The target was ribosome-binding factor A from the Parcubacteria group: MPHTDRRTKVAMLLKELAATFIQQEANANPLITVTNVNISPDLSQATIFFTTIPDGREGDALIFLKRNATNLRNYLKKKMRIKAIPHLEFMVDAGERHRQHMDELVHEIEEKKKE

The starting binder was a nanobody (VHH), numbered sequentially along its chain: QWQLVESGGGLVQAGGSLRLSCTASGFTFPILMMGWYRQTAGNEREWVAFISSGGSPNYADSVKGRFTISRDNAKNTVYLQMNSLKPEDTAVYYCAAVTFVNFQYRAYWGQGTPVTVSS

Backbone model:
């Protein structure tokens, strides 16, 4: 069983906590999906990639994220219990994630209806 | 077990109106957003309109000013009022609902209701 390194553990937890913070604090207009988190090798910087549902609202989402960056950082300090929270930047996950709209989130209904 | 039941489709002449409805039932998690996709023959589904649980609507550019989405939270029902219909609005319209479970959004859709706009 491979040992997950600290950088990978931090990125996974940051992604989950950022998604939770956004779900709790945003008004779902648009829904903001955290698609990935990249962390620098020295753990000093993190880029949070996102897209929106519906697509095309990424500008509004970026405004929300920038306005709430301090609140998000404080939330991460509480939840992550690490010495220092990386500096956070937000970036639209433009190309690849657009084709993964609603169909890629979860398709539980089509499987159930076949029964 | 969850259900999304659409109604209100049909045949209408260009310039006419239709009102679609979709009622959600049996969901075990809160529905954060409901709305409509549409699909024409041989094409991918495209989004049309969505409304958040707080009542904030979103529209595709192709329908802005002609379509209005609304919801009745007491009935878990969303409505799509389609005015000034054009032949290019001809499609199967699918109701969609979005929940948040285990750190991810999950999407659900109904069986679709056909809308045909004749010229």
């Amino acid at each position: 069983m491979p040992h997950t390194d600290r950088r990978t553990k931090v990125a996974m937890l940051l992604k989950e906590l950022a998604a939770t913070f956004i779900q709790q604090e945003a008004n779902a207009n648009p829904l903001i999906t955290v698609t990935n988190v990249n962390i620098s090798p020295d753990l000093s910087q993190a880029t949070i990639f996102f897209t929106t549902i519906p697509d095309g609202r990424e500008g509004d989402a970026l405004i929300f994220l920038k306005r709430n960056a301090t609140n998000l950082r404080n939330y991460l300090k509480k939840k992550m219990r690490i010495k220092a929270i990386p500096h956070l930047e937000f970036m639209v996950d433009a190309g690849e994630r657009h084709r993964q709209h609603m169909d890629e989130l979860v398709h539980e209904i089509e499987e159930k209806k076949k029964e | 077990q969850w259900q999304l039941v659409e109604s209100g489709g049909g045949l209408v002449q260009a310039g006419g109106s239709l009102r679609l409805s979709c009622t959600a039932s049996g969901f075990t998690f809160p529905i954060l957003m409901m709305g409509w996709y549409r699909q024409t023959a041989g094409n991918e589904r495209e989004w049309v309109a969505f409304i958040s649980s707080g009542g904030s609507p979103n529209y595709a550019d192709s329908v802005k000013g002609r379509f209005t989405i609304s919801r009745d939270n007491a009935k878990n029902t969303v409505y799509l009022q389609m005015n000034s219909l054009k032949p290019e609005d001809t499609a199967v319209y699918y109701c969609a609902a979005v929940t948040f479970v285990n750190f991810q959004y999950r999407a659900y859709w109904g069986q679709g209701t056909p809308v045909t706009v004749s010229s």

All structures and effects on binding described here were predicted by computation, not measured.

The first step, F103->Y in the binder's CDR3, was expected to make binding neither stronger nor weaker than for the starting design, which served as the initial reference. Both rings lay against target E16, so the added hydroxyl appeared to contribute little. F103 was retained.

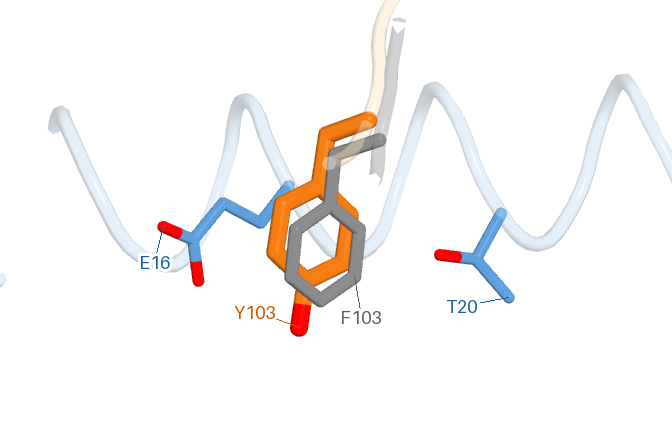
Binder F103->Y is shown with the old side chain in gray, the new one in orange, and target E16 and T20 in blue. In every panel, a dashed line is a polar contact in that particular model; only those that persist from model to model count as bonds in the text.

The M33->L/Q104->Y variant's predicted grip on the target was no tighter or looser than before. In CDR1, L33 kept the methionine's contact with target L31 and also reached target I53. In CDR3, Q104 had only grazed target V106, whereas Y104 lay against target K15 and hydrogen-bonded to it. These gains may have been offset as binder F50 and R106 parted from target M102 and V106, respectively. Neither substitution was kept.

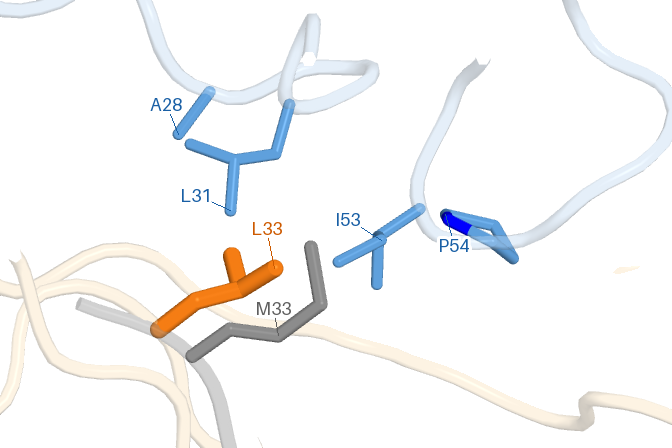
Binder M33->L is shown with target A28, L31, I53 and P54.

L32->K/N58->T/F100->W was predicted to be a large improvement. In CDR3, W100 covered target A19 and Q23 as phenylalanine had, with a broader ring that may have suited this helix better. In CDR1, K32 only brushed target Q23. In CDR2, T58 rested on target N29, giving up the asparagine's hydrogen bonds to target N29 and R57 and its contact with P54. The pose shifted, with binder F50 and V98 moving from target M102 to I53. No single substitution could be credited, and all three entered the new reference.

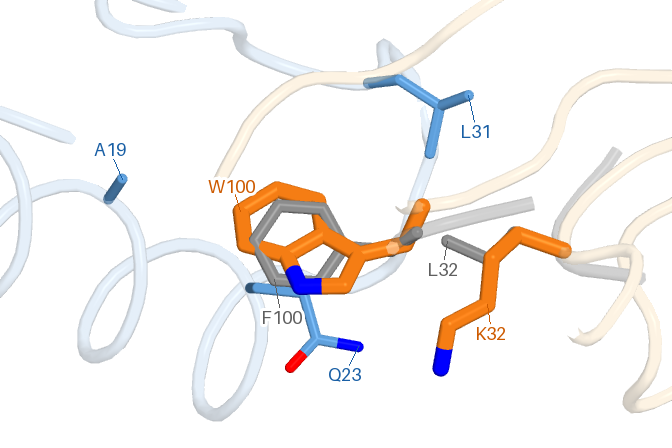
Binder F100->W and L32->K are shown with target A19, Q23 and L31.

G54->S on the binder left computed binding level with the reference. Neither residue made a lasting target contact from this CDR2 position, which probably explained the indifference. G54 stayed.

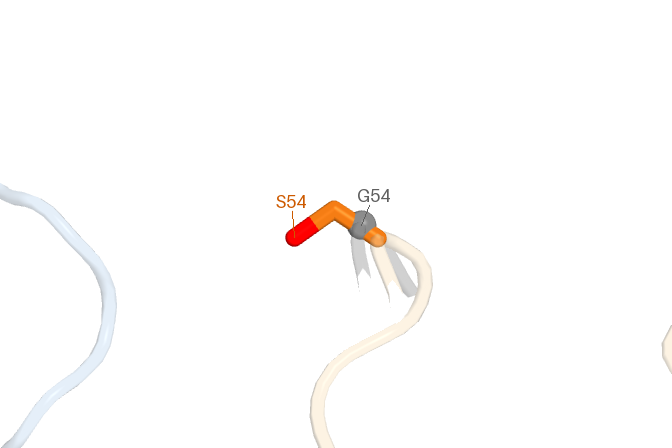
Binder G54->S is shown, with no target residue near enough to be drawn.

With A107->K in place, modelled binding was stronger than for the reference. The CDR3 alanine had no stable contact in the reference, whereas the long, positively charged lysine formed a salt bridge with target E104. The pose also shifted, bringing binder framework residue Q39 into a hydrogen bond with target E108 and binder E44 against target H101. Both the charge pair and the repositioning may have helped. K107 was carried forward.

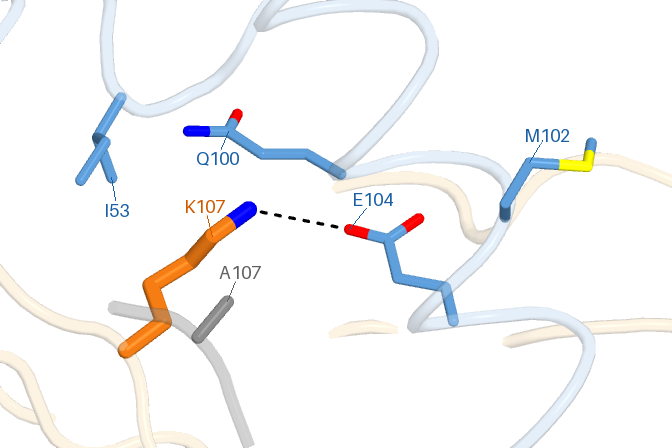
Binder A107->K is shown with target I53, Q100, M102 and E104.

There was reason to expect that S53->N/W100->R made binding much weaker. Binder position 53, in CDR2, engaged the target in neither form. R100 hydrogen-bonded to target Q23 but lost the tryptophan's contact with target A19, which binder F103 took up, and binder Q39 no longer lay against target E108. Loss of the aromatic surface was the likelier cause, although this step did not isolate it. The reference was unchanged.

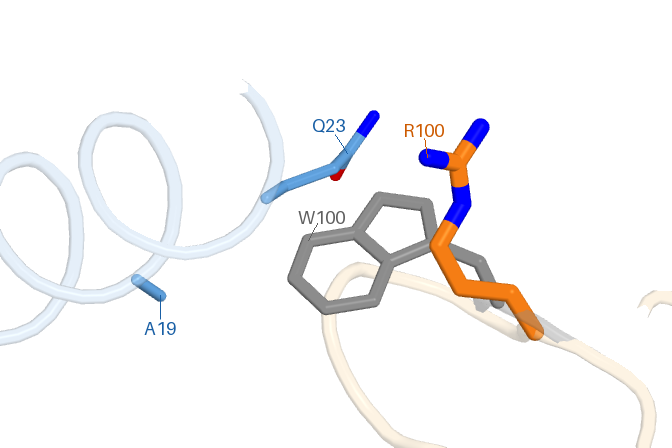
Binder W100->R is shown with target A19 and Q23.

The T58->D/K107->E variant's modelled hold on the target was looser than before. D58 stayed against target N29, adding a hydrogen bond to it and a salt bridge with target R57. E107 lay against target I53, without the lysine's salt bridge to target E104. As the pose shifted, binder Q39 and E44 also lost their contacts. The charge reversal plausibly outweighed the new polar bonds, and the pair was discarded.

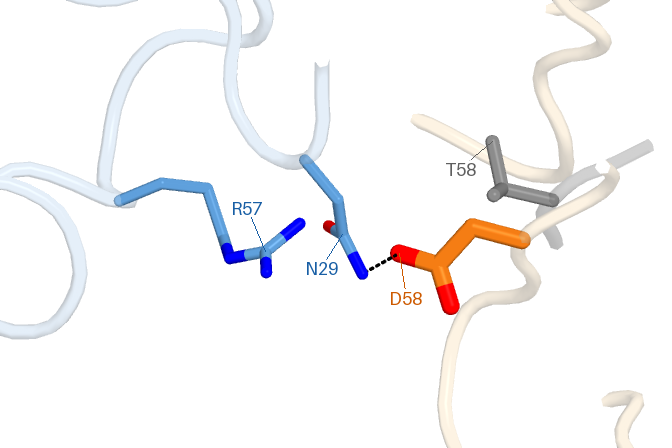
Binder T58->D is shown with target N29 and R57.

T58->N/W100->Q/F103->W was predicted to be a severe impairment. In the reference, binder T58 had met target N29, W100 had covered target A19 and Q23, and F103 had rested on target E16. The variant could not be placed reliably on the target, so no new contacts were available to explain the result. It was not adopted.

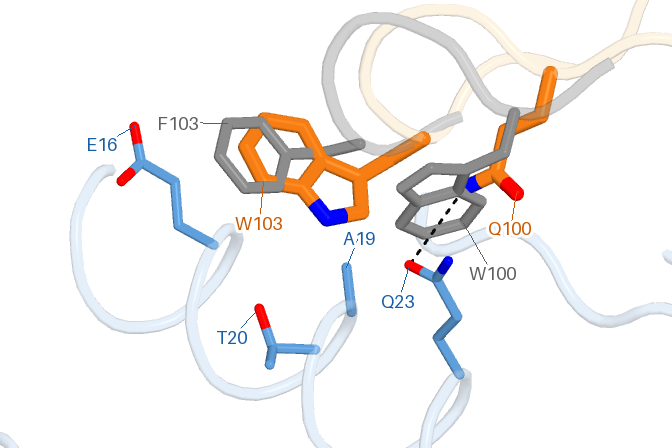
Binder F103->W and W100->Q are shown with target E16, A19, T20 and Q23.

F103->G on the binder sent computed binding far below the reference. Without a side chain, the position lost its contact with target E16. The pose shifted, and although binder Y105 gained target I53, binder R45 lost its hydrogen bonds to target H107 and the E104 backbone. Since tyrosine had been tolerated, an aromatic ring here appeared to help seat CDR3, and glycine may also have loosened the loop. F103 was retained.

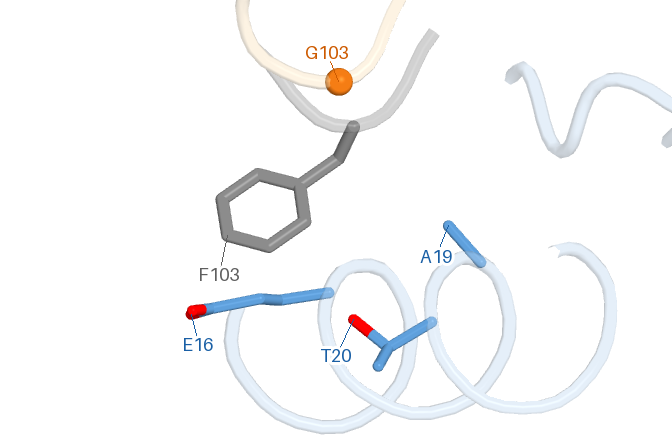
Binder F103->G is shown with target E16, A19 and T20.

With K32->L/T58->Y/Y105->L in place, predicted binding was much weaker than for the reference. Binder position 32 still only skimmed target Q23, and position 58 still met target N29. The clearest change lay in CDR3, where Y105 had covered target strand residues L31 and I32, while L105 touched L31, T33 and I53. Binder Q39 also eased away from target E108. Removal of the tyrosine was a possible cause, and none of the three substitutions was kept.

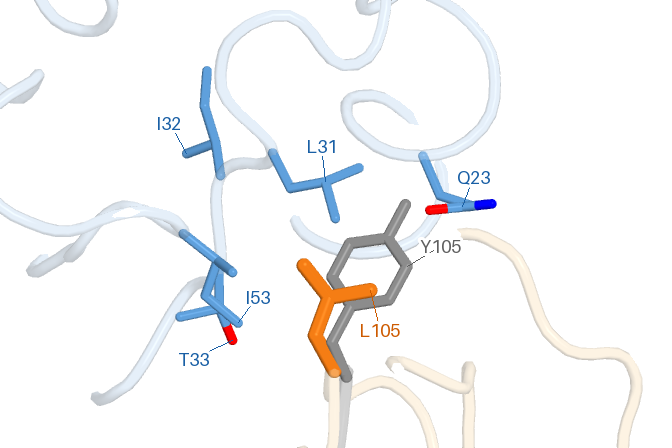
Binder Y105->L is shown with target Q23, L31, I32, T33 and I53.

There was reason to expect that T99->A/Q104->T, both in CDR3, made binding stronger. Position 99 had no persistent target contact in either form, and T104 only grazed target T33, on which the glutamine had rested. Binder K32 gained a contact with target L31, while binder R45 lost its hydrogen bond to the target E104 backbone. These contacts did not clearly explain the gain. Both substitutions joined the reference.

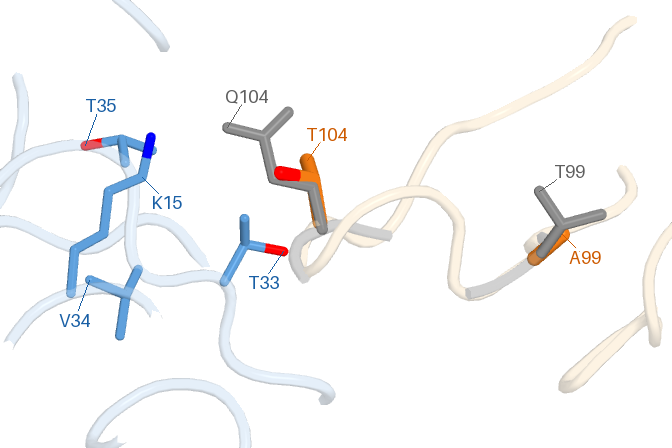
Binder Q104->T and T99->A are shown with target K15, T33, V34 and T35.

When G54->S was tried on this reference, the variant's computed grip was no tighter or looser than before. The CDR2 position again formed no stable contact with the target, leaving the serine hydroxyl without an evident partner there. Glycine was kept.

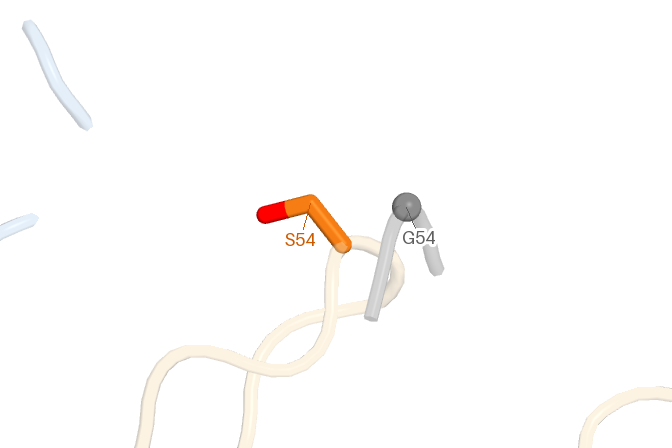
Binder G54->S is shown, with no target residue in drawing range.

S53->N/T58->N/T104->Q was a predicted impairment. N53 did not engage the target, N58 hydrogen-bonded to target N29 where threonine had by then made only glancing contact, and Q104 settled back onto target T33. The added contacts did not account for the loss, although two of these substitutions undid parts of earlier favorable steps. The reference stood.

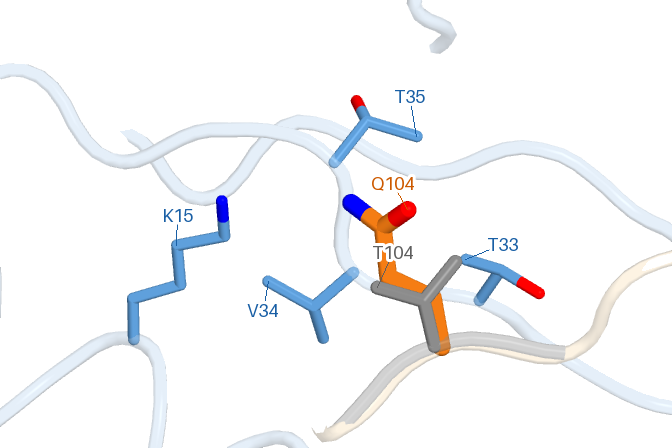
Binder T104->Q is shown with target K15, T33, V34 and T35.

Y105->V on the binder brought modelled binding sharply down relative to the reference. Valine kept target L31 but exchanged target I32 for T33, and binder V98 lost its own contact with L31. Leucine at this position had also missed I32, suggesting that smaller aliphatic groups could not replace the tyrosine ring across this strand. Y105 was retained.

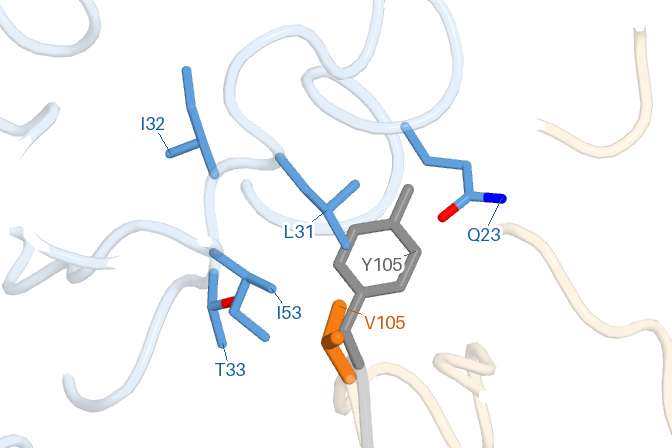
Binder Y105->V is shown with target Q23, L31, I32, T33 and I53.

With M33->V in place, predicted binding was stronger than for the reference. Both CDR1 side chains lay against target L31, and binder T58 regained a firm contact with target N29. The short, beta-branched valine may have supplied the same hydrophobic contact with less flexibility to lose on binding. Leucine had brought no gain, though it had been tried only alongside another substitution. V33 was carried forward.

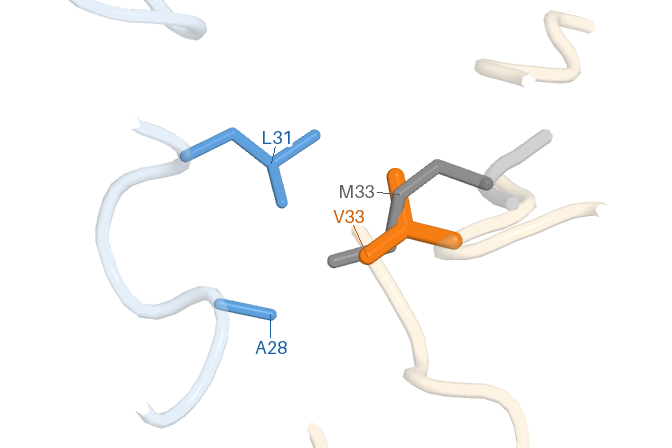
Binder M33->V is shown with target A28 and L31.

W100->R on its own was expected to make binding much weaker. Tryptophan had spanned target A19, T20 and Q23, whereas arginine reached only Q23. Binder F103 again picked up A19, evidently without compensating. This step isolated the substitution and suggested that the helix face suited a broad, largely nonpolar ring better than a flexible, charged chain. W100 stayed.

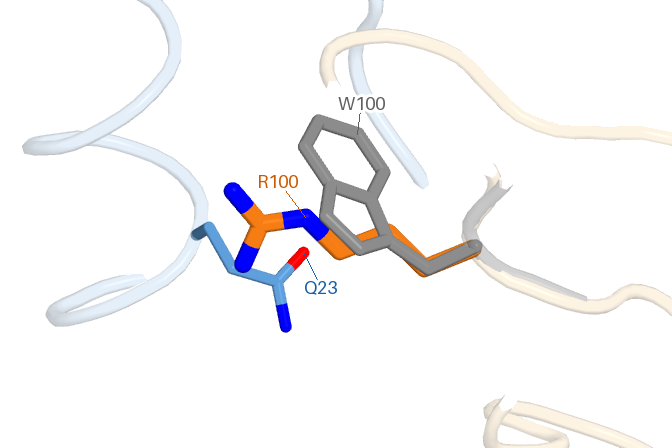
Binder W100->R is shown with target Q23, with the old binder laid onto the new pose.

The S52->K/F103->Y/Y105->R variant's predicted hold on the target was far looser than before. In the reference, S52 in CDR2 had made no lasting contact, F103 had met target E16, and Y105 had covered target Q23, L31 and I32. No dependable pose emerged for the variant. The earlier tolerance of Y103 and the sensitivity of position 105 pointed toward R105, but an effect of K52 could not be excluded. The variant was discarded.

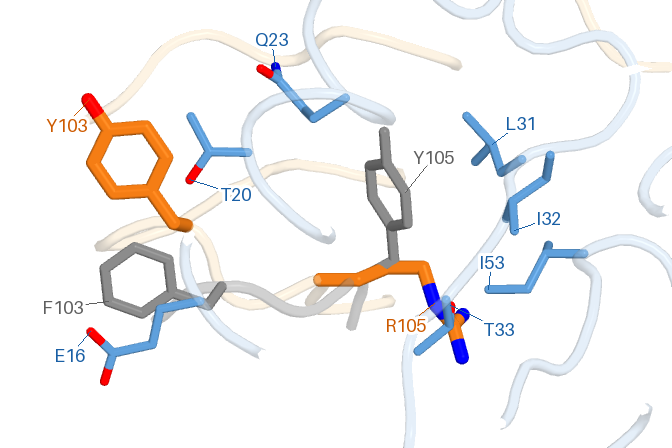
Binder Y105->R and F103->Y are shown with target E16, T20, Q23, L31, I32, T33 and I53, with the variant laid onto the earlier design's pose.

The best design overall carried L32->K/M33->V/N58->T/T99->A/F100->W/Q104->T/A107->K. Its interface was modelled with confidence, and its predicted binding was far stronger than that of the starting nanobody. Its sequence was: QWQLVESGGGLVQAGGSLRLSCTASGFTFPIKVMGWYRQTAGNEREWVAFISSGGSPTYADSVKGRFTISRDNAKNTVYLQMNSLKPEDTAVYYCAAVAWVNFTYRKYWGQGTPVTVSS

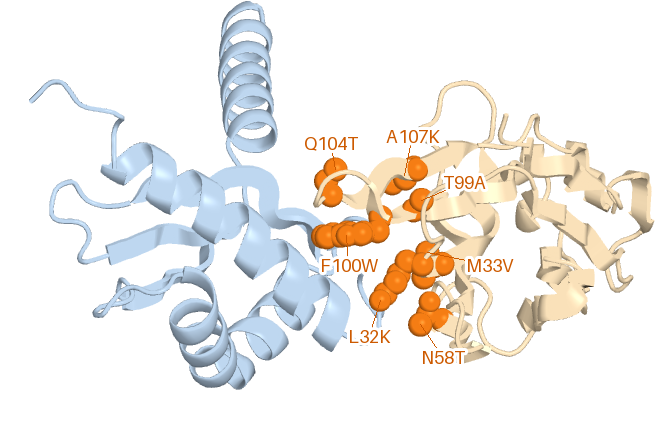
The whole final complex is shown with the target in pale blue, the binder in pale orange, and the side chains that differ from the start as orange spheres.

Taken together, the predictions favored a binder that laid aromatic CDR3 side chains across the target's helix and strand: W100 over target A19, T20 and Q23, phenylalanine or tyrosine at 103 against target E16, and Y105 over target Q23, L31 and I32. Hydrophobic support came from a compact V33 on target L31, V98 on target L31 and I53, and W47 and F50 around target P54. Lysine was preferred at binder position 107, although in the final model it lay against target I53 and its earlier salt bridge was not evident. Binder K32, which finally hydrogen-bonded to the target Q23 backbone and touched target A28 and L31, was favored only in combination with other substitutions, as were the small side chains T58, A99 and T104.

The predictions argued most directly against replacing the binder's rings, whether with arginine at 100, glycine at 103 or valine at 105. They also disfavored acidic residues at 58 and 107 together, and gave no reward for serine at the unengaged position 54. Variants that added hydrogen bonds from binder positions 58 or 104 fared no better, so preserving aromatic and hydrophobic coverage of the target appeared to matter more than adding polar contacts.